How does a small helical protein grip a surface where greasy leucine, valine and phenylalanine side chains lie beside polar groups and charged arginines? Covering nonpolar surface releases water favorably, but a polar group that loses its water needs a new partner. This site poses that problem to a 63-residue minibinder. The target is a STAS domain-containing protein from Amycolatopsis, and the sequence shown may be just one domain of it.

Target sequence: MVPQPRSADHPLTGWPTAGGHMSLRVHSPAAGTLLVEVTGEIDLGTARRLDRVLQDRVHPELAELVIDLDRVTFFSVAGLNSLLRAQLLADSAGAHLTVDAGRSQAVRRLFTLLPTDFDSVANVRPVP

Starting binder: MFFEFLKRNFSKKERKEIIRRLFPYFLKLQAEDLKSDGDPETIKIIDAALEVLIDLYEYLASD

All structures and binding effects described here are predicted by computation, and none is measured in a laboratory. Each step makes one or more mutations in the template, meaning the best binder so far, and is compared with it.

Q: What does L27N/L34E/E58D do to the starting binder?

A: It is predicted to be very harmful. In the template, Leu27 rests against the target's Leu84 and Phe118, Leu34 meets its Leu84 and Arg85, and Glu58 forms a salt bridge with its Arg109. The variant cannot be placed reliably on the target. Making two leucines polar may spoil their packing, but this step cannot separate the three mutations.

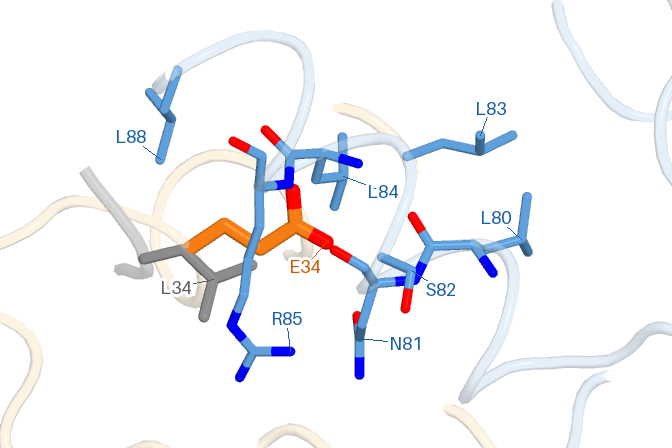
L34E overlaid on the template's pose near target Leu84 and Arg85, with the old side chain gray, the new one orange and target residues blue. Each close-up shows one of several predicted models, with close polar atoms joined by dashes; the text goes by what most predictions agree on, which may be fewer bonds.

Q: How does A31N fare?

A: This mutation is expected to reduce affinity. The binder's Ala31 touches target Leu84, and so does the new asparagine. Since the contact survives, the cost may come from pressing a larger, polar amide against a leucine side chain that cannot hydrogen-bond with it.

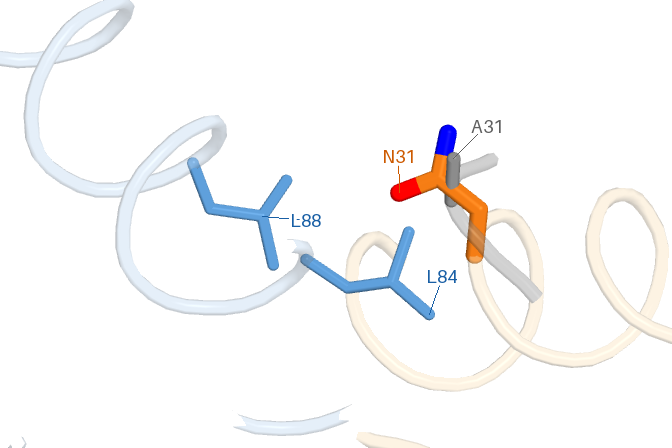
A31N beside target Leu84 and Leu88.

Q: What follows from adding a hydroxyl with F23Y?

A: A large loss of affinity is expected. The binder's Phe23 lies against target Leu80 and Leu113, whereas the tyrosine variant has no dependable bound model. The hydroxyl probably crowds this nonpolar patch or is buried there without a partner.

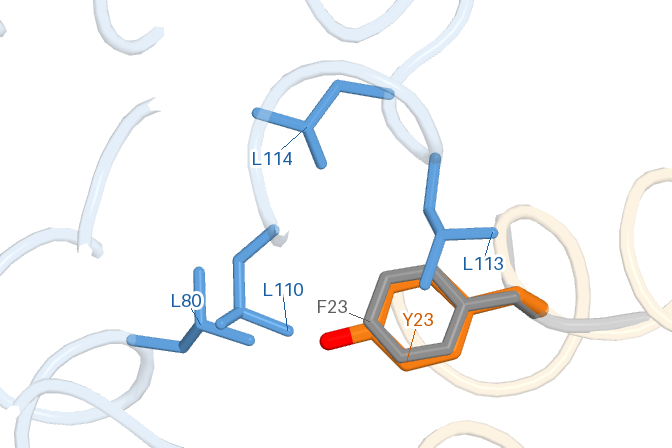
F23Y overlaid on the template's pose, with target Leu80, Leu110, Leu113 and Leu114.

Q: What is the effect of K28R/D47G/I54V?

A: The combination is predicted to be very harmful. The template's Lys28 contacts target Phe118, its Asp47 touches Val77 and hydrogen-bonds to Asn81, and its Ile54 meets Leu110. The variant's placement is uncertain. Glycine cannot supply that side-chain hydrogen bond and valine has less reach, though neither can be singled out.

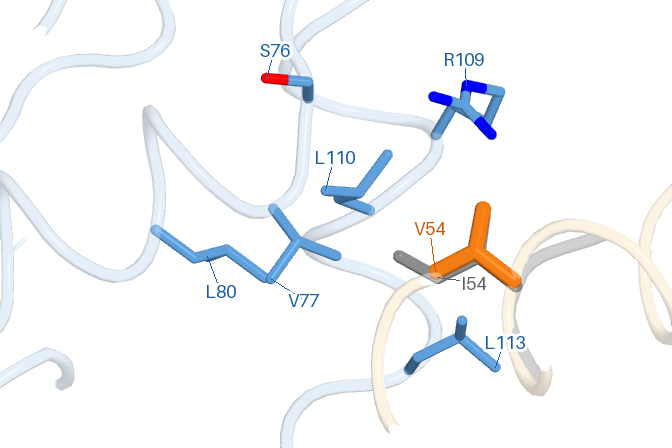
I54V among target Val77, Leu80, Leu110 and Leu113.

Q: What happens when R20E reverses a charge?

A: Predicted affinity falls sharply. The binder's Arg20 donates a hydrogen bond to the backbone of target Thr112, and with glutamate no convincing complex emerges. A likely reason is that a carboxylate cannot donate this bond and is repelled by backbone carbonyl oxygens.

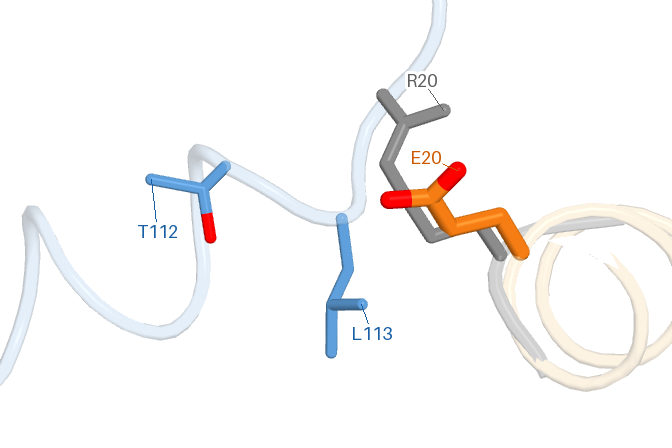
R20E overlaid on the template's pose, next to target Thr112 and Leu113.

Q: What does E58D do on its own?

A: It is expected to enhance affinity greatly, and this variant becomes the template. Glu58 both lay against target Arg109 and formed a salt bridge with it, while Asp58 keeps only the bridge. Elsewhere, the binder's Phe23 gains contact with target Leu114, and its Leu34 loses contact with Arg85. The shorter acid may hold the charge pair while letting the binder settle differently. In hindsight, the first step's damage points to L27N, L34E or both.

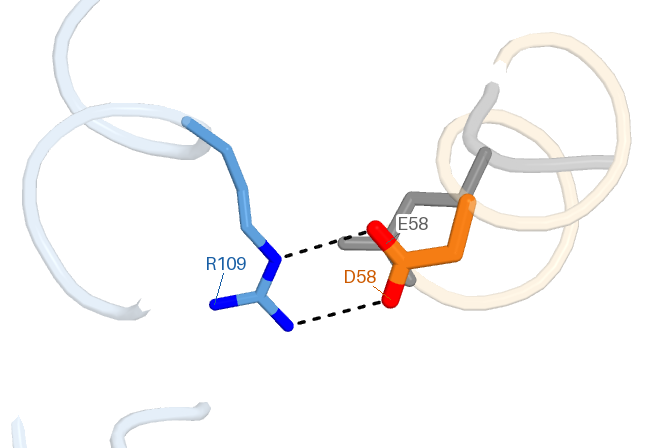
E58D with target Arg109.

Q: With Asp58 in place, how does L60V compare?

A: It is predicted to be harmful. Neither leucine nor valine at binder position 60 keeps a steady hold on the target, so contacts do not explain the result.

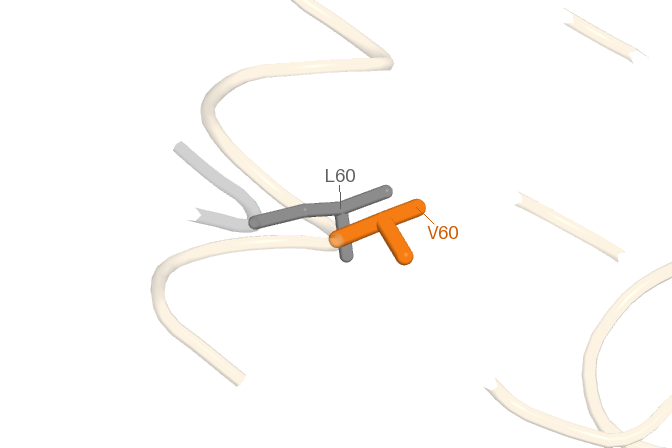
L60V, with no target residue close enough to draw.

Q: What comes of P24A/L34M/I54V?

A: Together they are expected to reduce affinity substantially. Ala24 keeps proline's contact with target Pro115, Met34 reaches Asn81 and Arg85 as well as Leu84, and Val54 meets Leu113 instead of Leu110. The binder's Arg20 now leans on target Leu113, but its Leu27 loses Leu80 and its Asp47 loses Val77. The rearrangement suggests a poorer overall fit despite the wider reach at position 34.

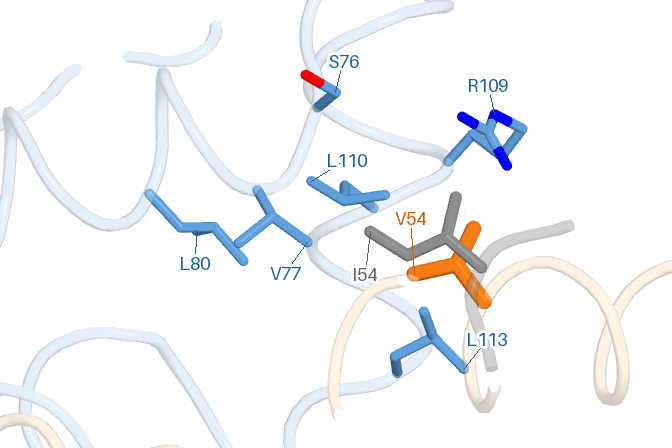
I54V with target Ser76, Val77, Leu110 and Leu113.

Q: What does shortening another acid, with E51D, bring?

A: This mutation is predicted to be very harmful. The template's Glu51 sits against target Val77, and the aspartate variant finds no trustworthy position. Glutamate's extra methylene may be needed to reach the valine, so a swap that suits position 58 need not suit another site.

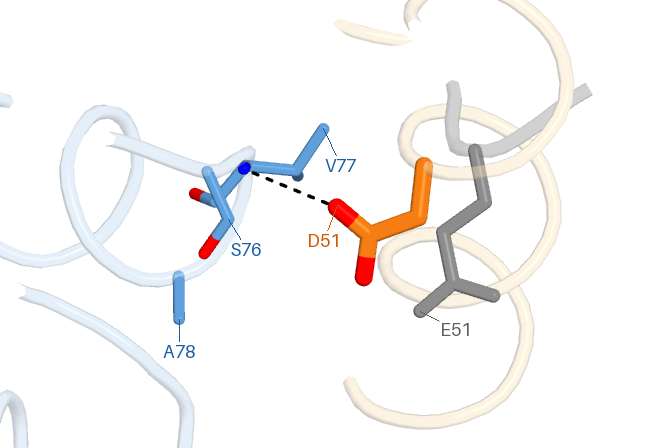
E51D near target Ser76, Val77 and Ala78.

Q: How does the binder respond to R20K/A31L/S36E?

A: Much weaker binding is predicted. In this template Arg20 only grazes target Thr112 and Leu113, Ala31 touches Leu84, and Ser36 has no lasting target contact. The variant's contacts cannot be assigned. Leucine may be too bulky at position 31, which would agree with A31N, but the step does not isolate it.

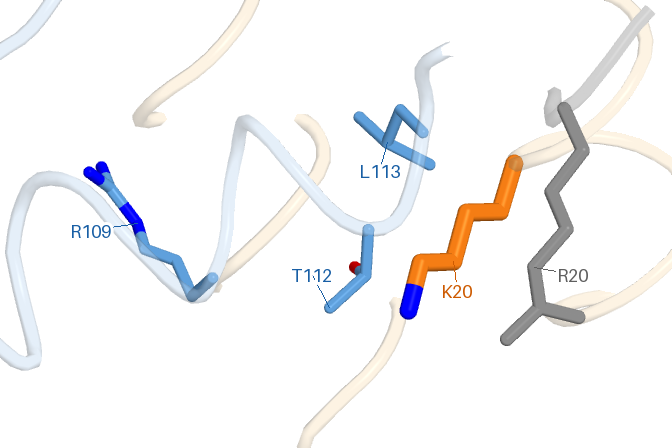
R20K overlaid on the template's pose, with target Arg109, Thr112 and Leu113.

Q: What about R20Q/F23L/K35R?

A: The set is expected to reduce affinity steeply. Besides the light touch of Arg20, it alters Phe23, which contacts target Leu80, Leu113 and Leu114, and Lys35, which lies along target Leu88. No reliable complex results. Leucine may fail to fill the space of the aromatic ring, although the other mutations could contribute.

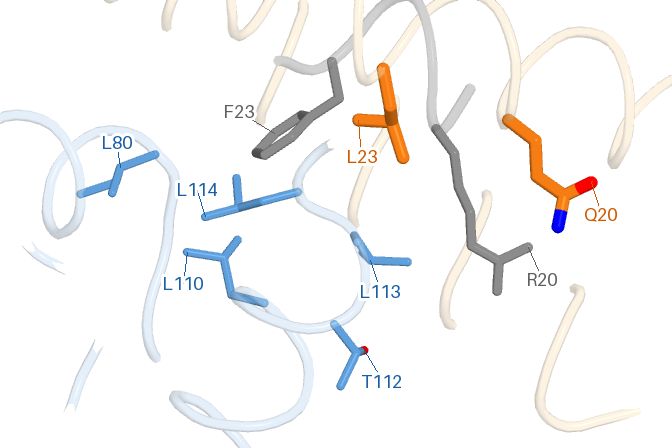
R20Q/F23L near target Leu80, Thr112, Leu113 and Leu114.

Q: What does L34Q do?

A: It is predicted to be very harmful. The binder's Leu34 covers target Leu84, and the glutamine variant has no well-defined binding mode. Because glutamine is similar in size but polar, this position appears to need a nonpolar side chain.

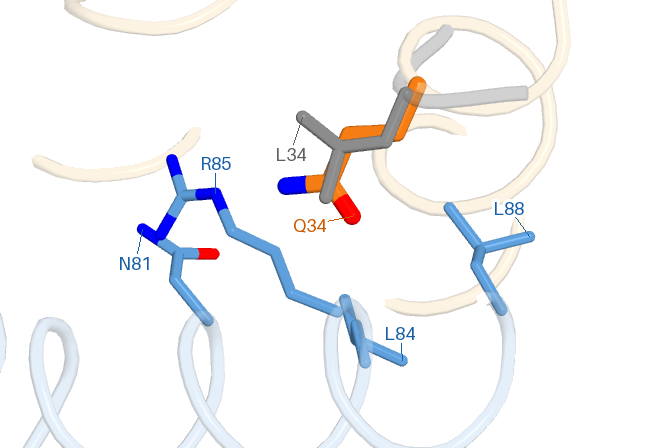
L34Q overlaid on the template's pose, by target Asn81, Leu84, Arg85 and Leu88.

Q: Where does L56A leave the binder?

A: Affinity is expected to drop. Neither Leu56 nor its replacement touches the target consistently, so the interface offers no explanation. The leucine might support the binder's own fold.

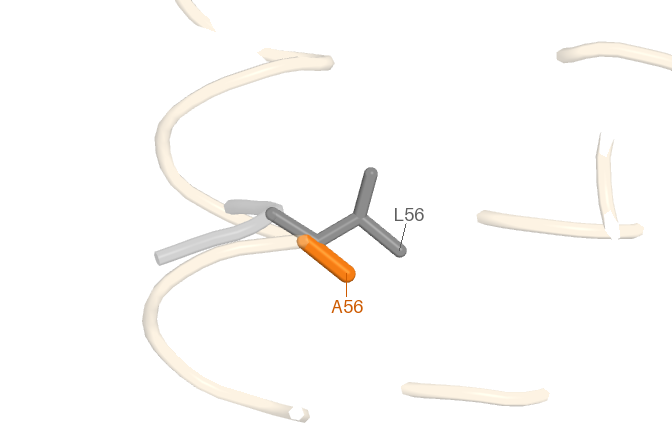
L56A, with no target residue within drawing range.

Q: How does L27F/D47I/D58W turn out?

A: The prediction is that it does severe harm. The template's Leu27 nestles among target Leu80, Leu84 and Phe118, while its Asp47 hydrogen-bonds to Asn81 and its Asp58 pairs with Arg109. The variant cannot be positioned with confidence. Isoleucine and tryptophan cannot reproduce those carboxylate interactions, and phenylalanine may overfill position 27, but their shares of the loss are unknown.

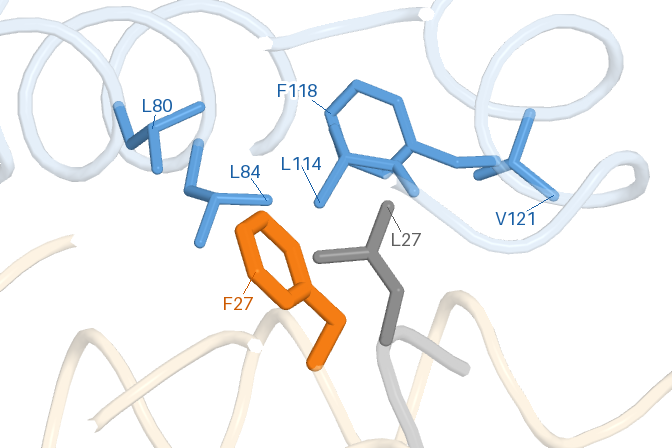
L27F among target Leu80, Leu84, Phe118 and Val121.

Q: What is the result of F23I/K35F/D58E?

A: A major reduction in affinity is expected. The mutated residues face the target's leucine cluster around Leu113, its Leu88 and its Arg109, respectively, and no credible bound arrangement remains. Undoing the helpful E58D plausibly contributes, as may losing the ring at position 23.

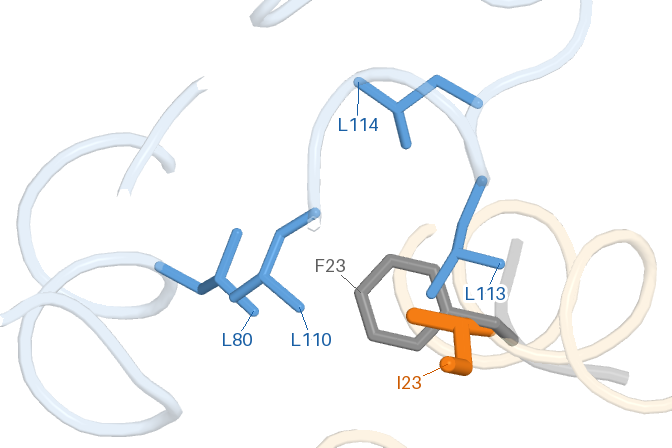
F23I overlaid on the template's pose, amid target Leu80, Leu110, Leu113 and Leu114.

Q: What does R20K do alone?

A: It is predicted to be harmless but brings no clear gain, so the template keeps Arg20. Arginine brushes target Thr112 and Leu113, while lysine rests on Leu113. Taken with R20E, this suggests that either positive side chain serves. It also shifts suspicion for R20K/A31L/S36E toward the other two mutations.

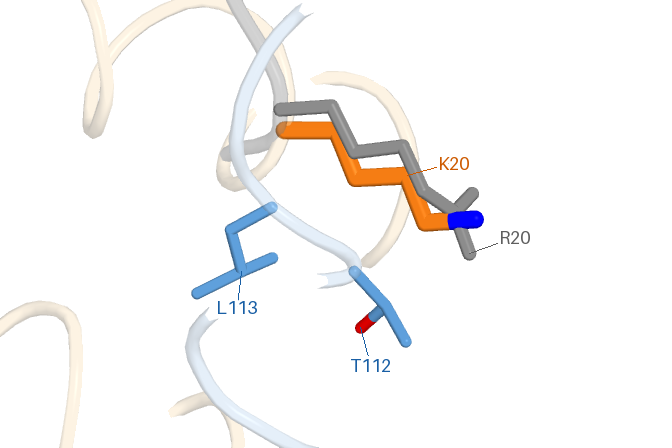
R20K beside target Thr112 and Leu113.

Q: How does F23G/K35E/I54M compare with the template?

A: It is expected to reduce affinity greatly. The binder's Phe23, Lys35 and Ile54 all contact target leucines, including Leu113, Leu88 and Leu110, respectively, and the variant's binding geometry is unresolved. Glycine removes the ring and tends to destabilize helices, making F23G a plausible but unproven cause.

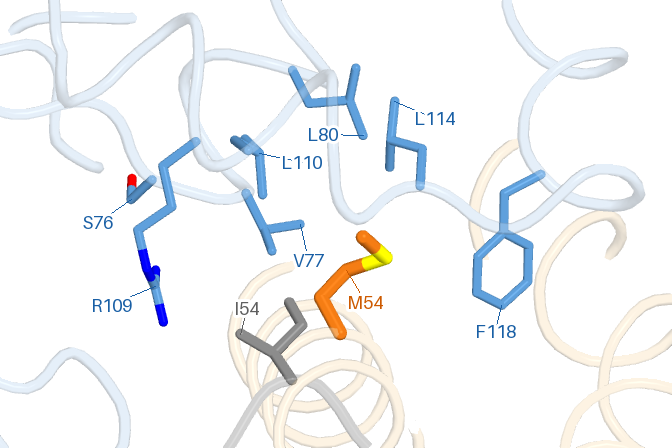
I54M with target Val77, Leu80, Leu110 and Leu114.

Q: What effect does R15Q/L34F/L60T have?

A: The combination is predicted to be helpful, and it becomes the template. Where Leu34 touches only target Leu84, Phe34 also spreads over Asn81 and Arg85. Binder positions 15 and 60 make no steady target contact before or after. The broad, nonpolar ring is therefore the most visible explanation, although no step tests it alone.

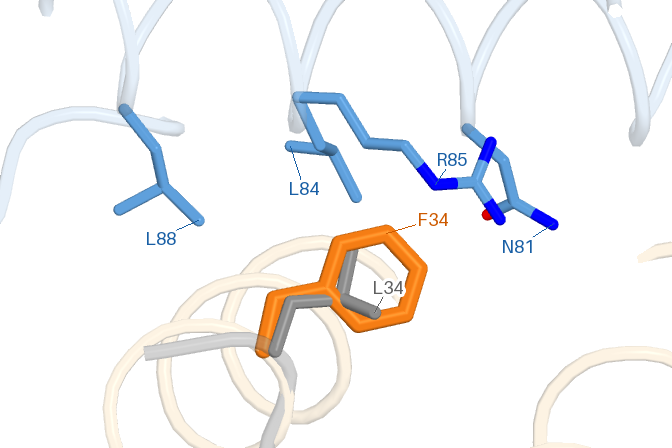
L34F next to target Asn81, Leu84, Arg85 and Leu88.

The best design overall carries R15Q/L34F/E58D/L60T. It is predicted to bind far better than the starting binder, and its interface is modelled with confidence.

Final binder: MFFEFLKRNFSKKEQKEIIRRLFPYFLKLQAEDFKSDGDPETIKIIDAALEVLIDLYDYTASD

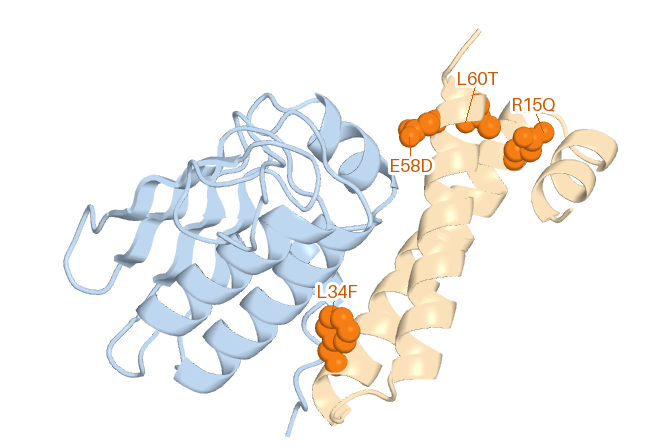
The whole final complex, with the target pale blue, the binder pale orange and the side chains of R15Q/L34F/E58D/L60T as orange spheres.

For this target, the predictions favor a closely fitted nonpolar face built from the binder's second and third helices. On the second, they favor Phe23 against target Leu80, Leu113 and Leu114, and Leu27 against Leu80, Leu84 and Phe118. Beside target Leu84, they prefer a small alanine at binder position 31 and a large nonpolar residue at 34, phenylalanine in the best design. On the third helix, Leu50 and Glu51 cover target Val77, and Ile54 meets Ser76 and Leu110. The preferences at positions 27 and 54 rest on combined mutations, and Leu50 is untested.

Among polar contacts, the clearest predicted preference is for aspartate at binder position 58, opposite target Arg109. The best design also has hydrogen bonds from Gln30 and Asp47 to target Asn81 and from Tyr57 to target Thr112, though none is tested in isolation. Either arginine or lysine appears acceptable at binder position 20. The predictions argue against glutamate there, tyrosine at 23, polar amides at 31 or 34, a shorter acid at 51, and the lone mutations L56A and L60V, even though those two make no steady contact with the target.